The site on this target, a site-specific integrase from Oscillospiraceae, poses a problem of mixed chemistry: hydrophobic side chains lie among charged and polar ones, across both helices and loops. A binder has to cover the greasy parts without burying polar groups that have no partner. All structures and binding changes here are a computational model's predictions, and none has been observed.

Target sequence: MAKKRANGEGNIRKRKDGRWEGRYTAGYDSNTGKRVIRNVLGKTQVEVKEKLKAALEEVKGIDVARSEDYTVATWLRTWYELYAKPNVRTATANRYELIIESYTIPRIGNVKLKELTTRHLQKLYKELLEGGRIHITKNQDKGLSTTTVRSVHLMLHCALDRAVKERLIPRNPSEDCIVPKPRKLDMKILPPEHIHAYLEAAQARGLMPMFYLELASGLRKGELVALRWVDVDTQGRTISVSRQYVRNPDGSLELTRPKTENSVRLVSIPQAAVELLIQEHDKHPDAPICFSRPSLGRCTTRTAW

Starting design, a helical minibinder: LPDDYKFSAQEIHEMAEALLRRIEGIRGLPPDVADELDMIRELVVFAAERGNGRMVRQLEDAFFEVIGDWLRSQ

Predicted structure:
């Protein structure tokens, strides 16, 4: 016959070895429905009562069987696949994968999720600041920037918040972390010769005239892929922007038409961009569209539309 | 590129090395831009080590977006 017990009086007993033991229901096994029983030990009954009270507050609302199944590694991979990857841009998903697989899992991946503490996370951030880079060049610090470590923290906070919502842990251990603030830094102005060298390197490495023109003109990719040779004025160093490809909600591409002639705009471009367009035209003189095929051939599977 | 295109190991290496060299060749960038390029550098190495040529290609696009956004903000 089960007995009802007052708060703090639960199943506390003295063991044969002289230590005190408190037992409590930590949750229910989701597979069998049976209670999951755990204990705390102490030298005195008072110590055990305090430990028991703390343990009960920690497990309130927790699915103990599920929480014992996860490590940080398996939880982060589950969170990434189910919650993060489907709901973020590809660039963000790639960043998350790097953070999970190269920064986090090698350092704390084996820690049980239910045992993850603020101190584990704080040590992780310190280690990343000191030597977190996976590729180190001669003139580069071994540690990640404060900006990058802040990004690691923000991702982990999101993943651990989901773990709380799924009742795998009672609270988010990242809530109390001390995270480096982004520094306000003095801006240096990039000298013009570095800009020109960058653009020349992009062209020399076979990057599309489209990428170079995007940088030089500020046009969006949809506008660039709709650009025709008749839209280019080589003498005036301008392009006439009137059309763009847009992606419909179903993923298909559609060419938009101007509402009126007044929606056409002229964009000035540097002489180097004019010369690049002339070279591209010479490669495809019969094509009516400027950018039918980049020199790399494969660099724009998404943006080529 | 077709969704099923497979990059050879040599293609991945050449793309990754070219992008890494380009990033290392740019100096004097504002710290926030430099931090973004630093993340791209880490991602290129991560992608190349895993044989993920499609990710390396996406990182080329990301590199030009970061620099382009910065140039347009001048």
């Amino acid at each position: 016959m089960a007995k009802k017990r007052a708060n703090g009086e639960g199943n506390i007993r003295k063991r044969k070895d002289g230590r005190w033991e408190g037992r409590y229901t930590a949750g229910y096994d989701s597979n069998t429905g049976k209670r999951v029983i755990r204990n705390v030990l102490g030298k005195t009954q008072v110590e055990v009562k305090e430990k028991l009270k703390a343990a009960l507050e920690e497990v309130k609302g927790i699915d103990v069987a599920r929480s014992e199944d996860y490590t940080v590694a398996t939880w982060l991979r589950t969170w990434y696949e189910l919650y993060a990857k489907p709901n973020v841009r590809t660039a963000t998903a790639n960043r998350y994968e790097l953070i999970i697989e190269s920064y986090t899992i090698p350092r704390i991946g084996n820690v049980k999720l239910k045992e993850l503490t603020t101190r584990h996370l704080q040590k992780l951030y310190k280690e990343l600041l000191e030597g977190g880079r996976i590729h180190i060049t001669k003139n580069q610090d071994k540690g990640l920037s404060t900006t990058t470590v802040r990004s690691v923290h923000l991702m982990l906070h999101c993943a651990l918040d989901r773990a709380v919502k799924e009742r795998l842990i009672p609270r988010n251990p990242s809530e109390d972390c001390i995270v480096p603030k982004p520094r306000k830094l003095d801006m240096k102005i990039l000298p013009p010769e570095h800009i020109h060298a960058y653009l020349e390197a992009a062209q020399a490495r076979g990057l599309m005239p489209m990428f170079y023109l995007e940088l030089a003109s500020g046009l969006r990719k949809g506008e660039l892929v709709a650009l025709r040779w008749v839209d280019v004025d080589t003498q005036g160093r301008t392009i006439s922007v009137s059309r763009q490809y847009v992606r419909n909600p179903d993923g298909s591409l559609e060419l938009t038409r101007p509402k009126t002639e007044n929606s056409v705009r002229l964009v000035s471009i540097p002489q180097a961009a004019v010369e690049l367009l002339i070279q591209e035209h010479d490669k495809h003189p019969d094509a009516p569209i400027c950018f039918s095929r980049p020199s790399l051939g494969r660099c724009t599977t998404r943006t080529a539309w | 590129l077709p969704d099923d295109y497979k990059f050879s190991a040599q293609e991945i290496h050449e793309m990754a090395e070219a992008l890494l060299r380009r990033i290392e060749g740019i100096r004097g960038l504002p710290p926030d831009v430099a931090d973004e390029l630093d993340m791209i550098r880490e991602l290129v190495v991560f992608a190349a080590e895993r044989g993920n040529g499609r990710m390396v290609r996406q990182l080329e696009d990301a590199f030009f977006e970061v620099i382009g956004d910065w140039l347009r903000s001048q």

The binder has 74 residues, so every higher residue number belongs to the target. Each candidate is made from the baseline, the best design so far, and compared with it.

## Candidate 1: E24S

E24S leaves predicted affinity about the same. In the binder's first helix, E24 only grazes the target's T137, and serine finds no steady partner. Nearby, binder I26 picks up packing against H194, with no net benefit. The baseline stays.

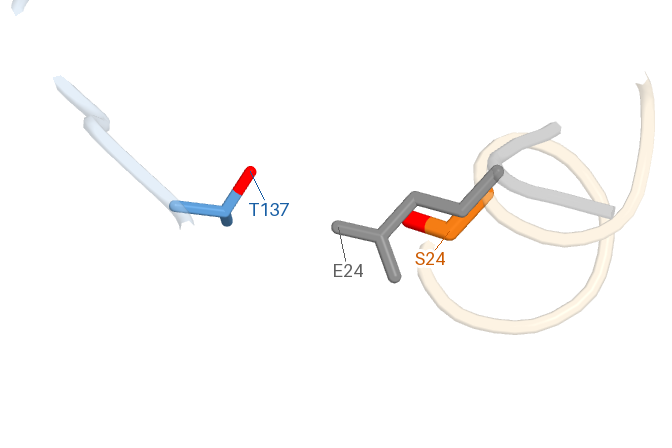
E24S near the target's T137, with the old side chain in gray, the new one in orange and the target in blue. Throughout, dashed lines are the polar contacts of just the one model drawn; some don't hold up in repeat predictions, and the text doesn't count them.

## Candidate 2: E36Y+R50G+G68A

E36Y+R50G+G68A ranks far lower, and the model cannot place the binder with confidence. Tyrosine cannot make the salt bridge between binder E36 and target R95. R50 and G68 had only marginal contacts, though glycine at 50 may weaken the second helix. The mutations cannot be judged separately, and all are dropped.

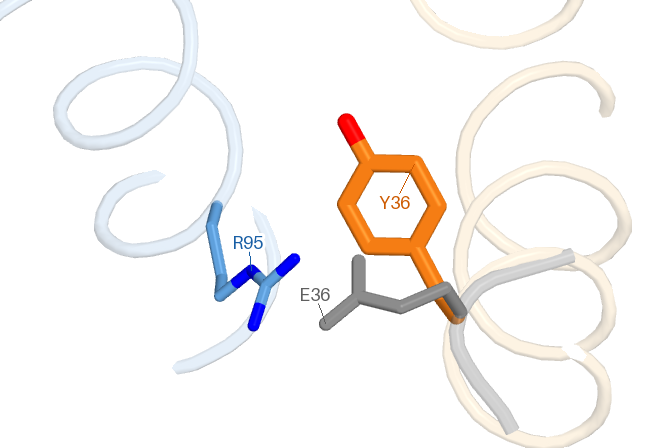
E36Y beside the target's R95, with the variant laid onto the earlier pose.

## Candidate 3: P30I

P30I is predicted to diminish binding. This binder loop proline packs against the target's M187, whereas isoleucine meets Y198 in a shifted pose. The E36–R95 salt bridge, the D38–Q140 hydrogen bond and I67's packing on Y198 disappear, probably outweighing the new contact. Proline stays.

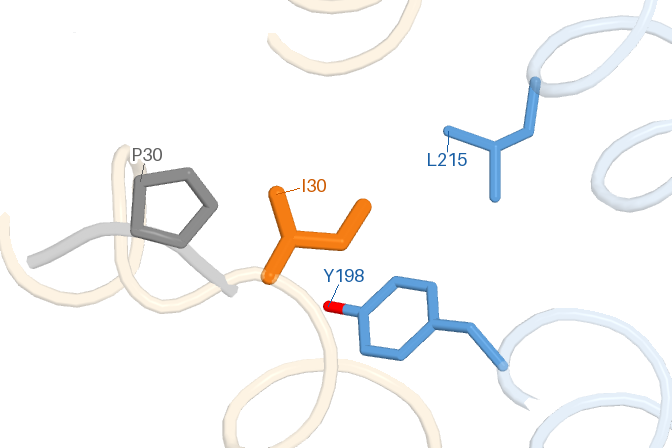
P30I with the target's Y198 and L215, the old binder laid onto the new pose.

## Candidate 4: R41Q

With R41Q, predicted affinity is higher. Arginine in the binder's second helix packed against the target's Q140 but sat close to R133, another positive charge. Neutral glutamine packs against H135 instead, and as the pose adjusts, binder L20 also packs there and E24 forms a hydrogen bond to it. Relief of repulsion plausibly lets the binder settle against this loop. R41Q joins the baseline.

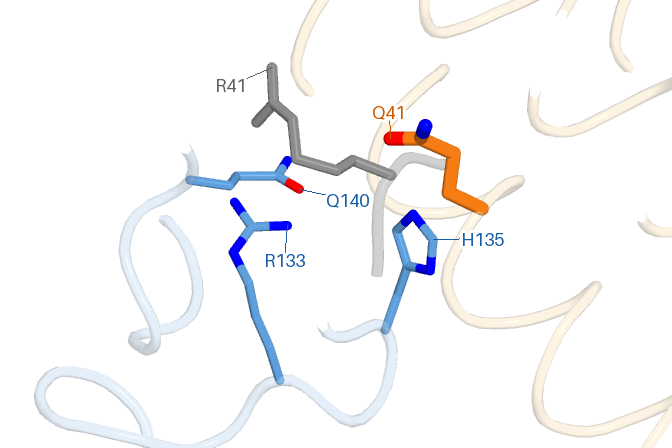
R41Q with the target's R133, H135 and Q140.

## Candidate 5: P30L

P30L ranks level with the baseline and is not kept. Proline now only brushes the target's M187 and K188, and leucine has no steady contact. The pose shifts, losing the E24–H135 hydrogen bond and L71's packing on L215 without evident cost. Neither large hydrophobic residue helps at 30, though the two are tested on different baselines.

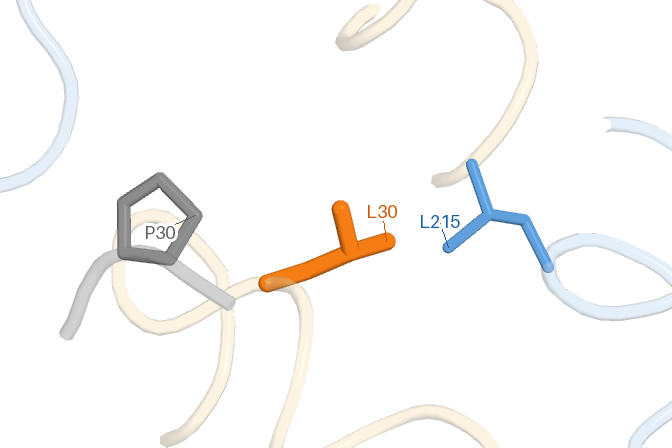
P30L with the target's L215, the old binder laid onto the new pose.

## Candidate 6: D3K

Predicted affinity is essentially unchanged by D3K. The pose moves, but neither side chain near the binder's N-terminus holds a target contact, which may explain why reversing the charge matters so little. D3 remains.

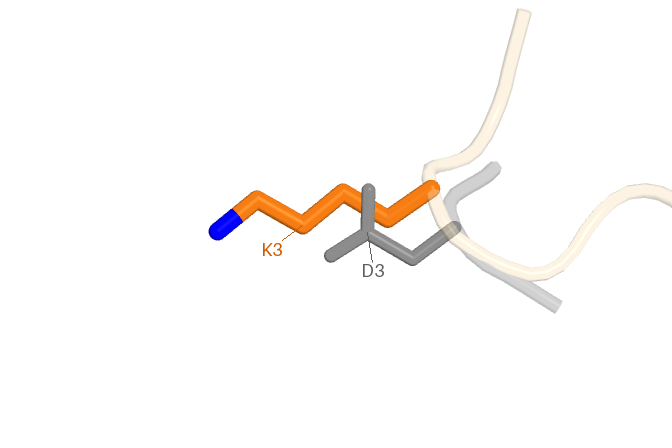
D3K, with the old binder laid onto the new pose and no target residue close enough to draw.

## Candidate 7: M55Q

M55Q ranks lower. Both side chains pack against the target's N94 from the binder's third helix, but with glutamine the pose shifts and neighboring Q58 loses its hydrogen bond to N94. New packing between E24 and T137 does not compensate. Nonpolar methionine may hold this region in better register, and it stays.

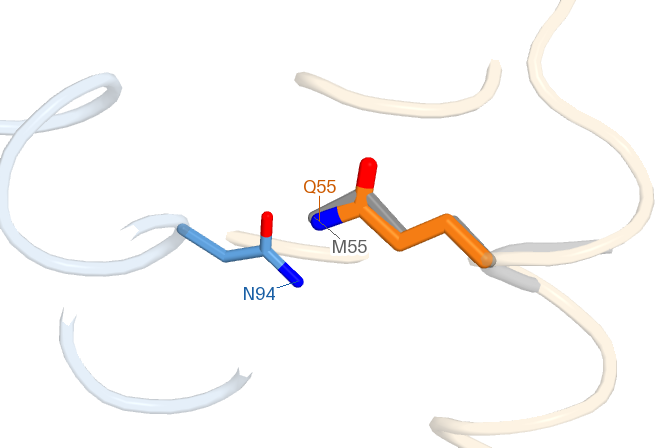
M55Q beside the target's N94, the old binder laid onto the new pose.

## Candidate 8: R22Q+D35E+E49R

R22Q+D35E+E49R is predicted to boost binding. In the first helix, R22 packed against the target's F211 and W305, while glutamine only skims A201. In the second, the longer acid at 35 trades a hydrogen bond and packing with T147 for a hydrogen bond to S145.

E49 had no steady partner, whereas arginine reaches the backbone of the target's I134 and hydrogen-bonds to it. That extra hold on the loop could help, but this candidate cannot apportion the credit. All three mutations enter the baseline.

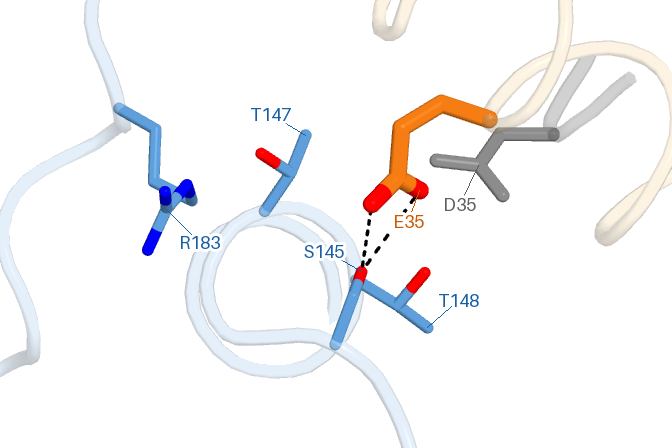
D35E with the target's S145, T147, T148 and R183.

## Candidate 9: F46I

Predicted affinity is far lower with F46I, and no reliable pose emerges. The binder's phenylalanine lies against E97, L98 and E101 on a target helix. Shorter, branched isoleucine probably cannot cover the leucine and the glutamates' carbon chains as the flat ring does. F46 is retained.

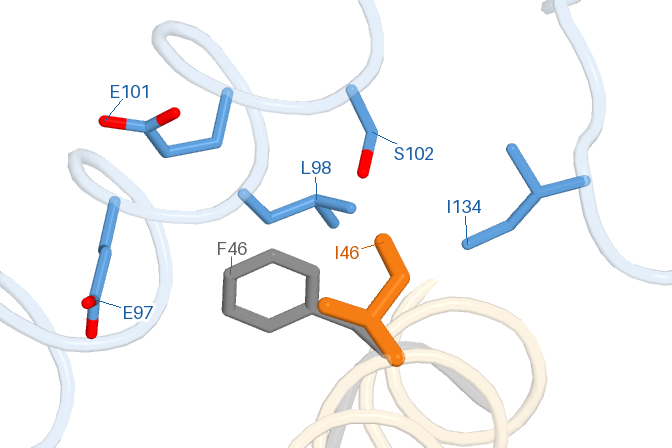
F46I with the target's E97, L98 and E101, the variant laid onto the earlier pose.

## Candidate 10: L43Y

L43Y is predicted to diminish binding sharply. Leucine in the binder's second helix fits against the target's N94 and L98, while tyrosine contacts R95, L98 and W305 in a displaced pose. Binder L59 also reaches W305, but the M39–R95 and F46–E101 packing and the Q58–N94 hydrogen bond are lost. The ring seems too bulky here, and leucine stays.

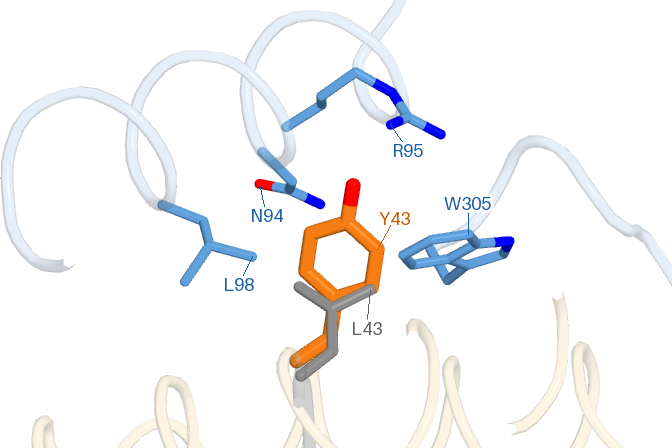
L43Y with the target's N94, R95, L98 and W305.

## Candidate 11: F46L+E65A+Q74N

F46L+E65A+Q74N falls far below the baseline in rank and is discarded. Leucine at 46 keeps contact with the target's E97 and L98 but loses E101. At the binder's C-terminus, the shorter asparagine gives up Q74's packing and backbone hydrogen bond with L190. Position 65 has no steady contact either way.

The pose shifts, bringing binder M39 and E42 onto L98 and breaking the Q58–N94 hydrogen bond. The result fits a need for the ring at 46, but the other mutations may contribute.

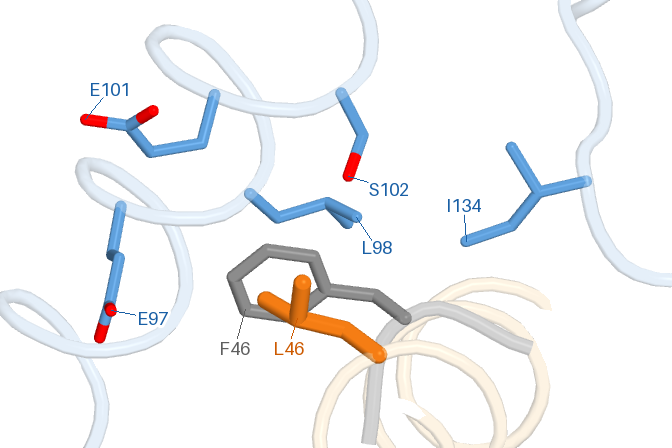
F46L with the target's E97, L98 and E101.

## Candidate 12: E60D

E60D makes no appreciable difference to predicted affinity. In the third helix, E60 scarcely reaches the target's R205, and aspartate has no steady partner. A shifted pose gives binder D61 a salt bridge with K221 and packs F64 against that lysine, without net gain. The baseline holds.

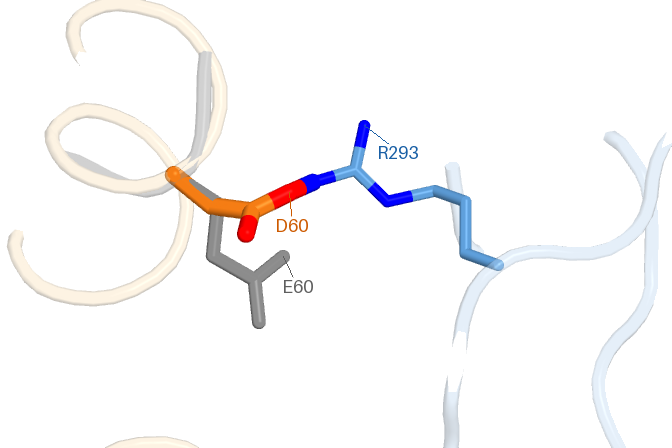
E60D with the target's R293, the old binder laid onto the new pose.

## Candidate 13: E35D

E35D, which restores the starting residue, ranks about the same. The binder's hydrogen bond moves from the target's S145 back to T147, and packing on T147 returns. Either acid seems to serve, suggesting that candidate 8 owes its gain to R22Q, E49R or both. E35 stays.

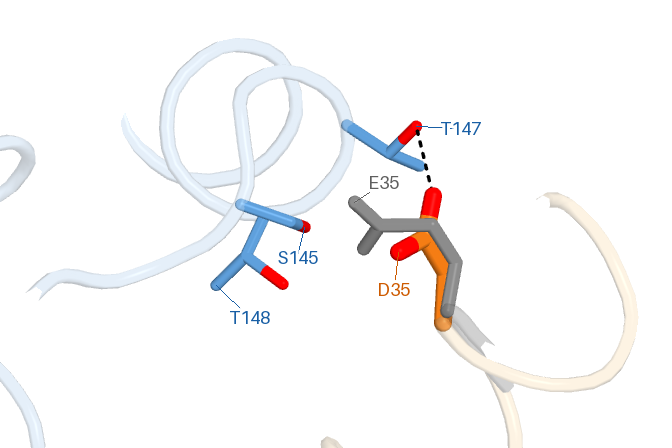
E35D with the target's S145, T147 and T148.

## Candidate 14: L29A+E42D+R50L

For L29A+E42D+R50L, predicted affinity is much lower, with no dependable pose. Binder E42 hydrogen-bonds to the target's Y103 and the backbone of I134 and H135, a network that the shorter aspartate may not reach. Leucine at 50 also forfeits the salt bridge R50 now makes with E97, while L29 only grazed Y198. No single mutation can be blamed, and none is kept.

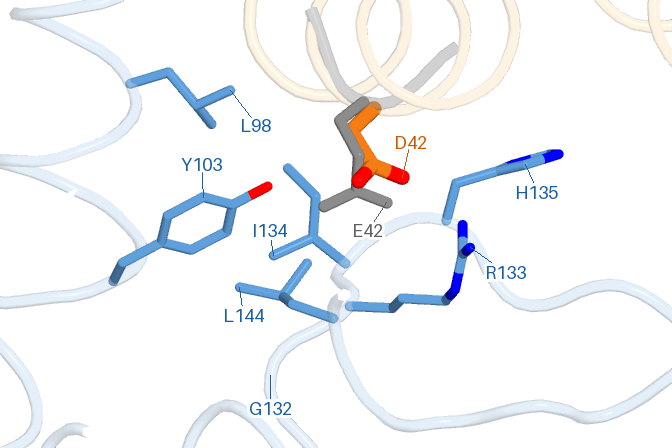
E42D with the target's Y103, R133, I134 and H135, the variant laid onto the earlier pose.

## Candidate 15: I67L

I67L ties with the baseline in rank. Both isomers pack against the target's Y198 from the third helix, so this contact appears tolerant of side-chain shape. Isoleucine stays.

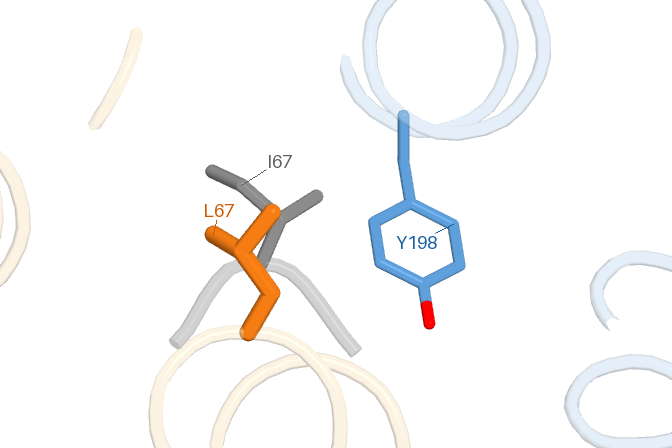
I67L against the target's Y198.

## The final design

The best design is candidate 8, carrying R22Q+D35E+R41Q+E49R. It ranks far higher than the start, and its predicted interface is confident.

Final sequence: LPDDYKFSAQEIHEMAEALLRQIEGIRGLPPDVAEELDMIQELVVFAARRGNGRMVRQLEDAFFEVIGDWLRSQ

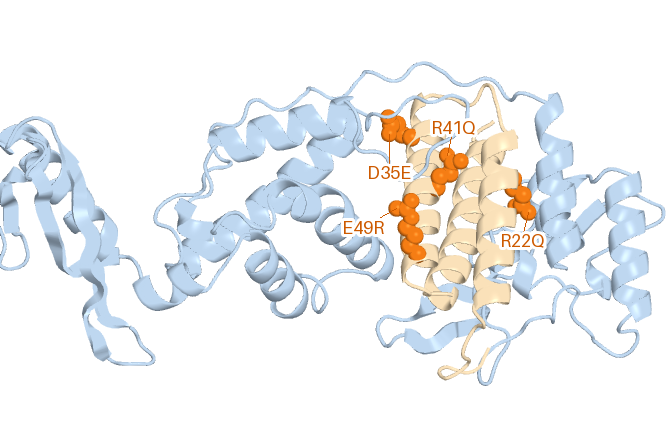
The final complex, with the target in pale blue, the binder in pale orange and the side chains that differ from the start as orange spheres.

## What this target wants

The predictions favor a binder whose second helix bridges the target's N94–E101 stretch and its R133–H135 loop. Against the target helix, they prefer phenylalanine at binder position 46 and leucine at 43, supported by methionine at 55 and a hydrogen bond from Q58 to N94. Smaller aliphatic residues at 46, tyrosine at 43 and glutamine at 55 are best avoided.

At the loop, they favor neutral glutamine over arginine at 41, with D38 pairing with R133. E42 and R49 hydrogen-bond to the loop's backbone and R50 pairs with E97; these look worth keeping, though each is changed only alongside other mutations. Position 35 accepts either acid, 67 takes isoleucine or leucine against Y198, and nothing tried at 3, 24, 30 or 60 raises predicted affinity.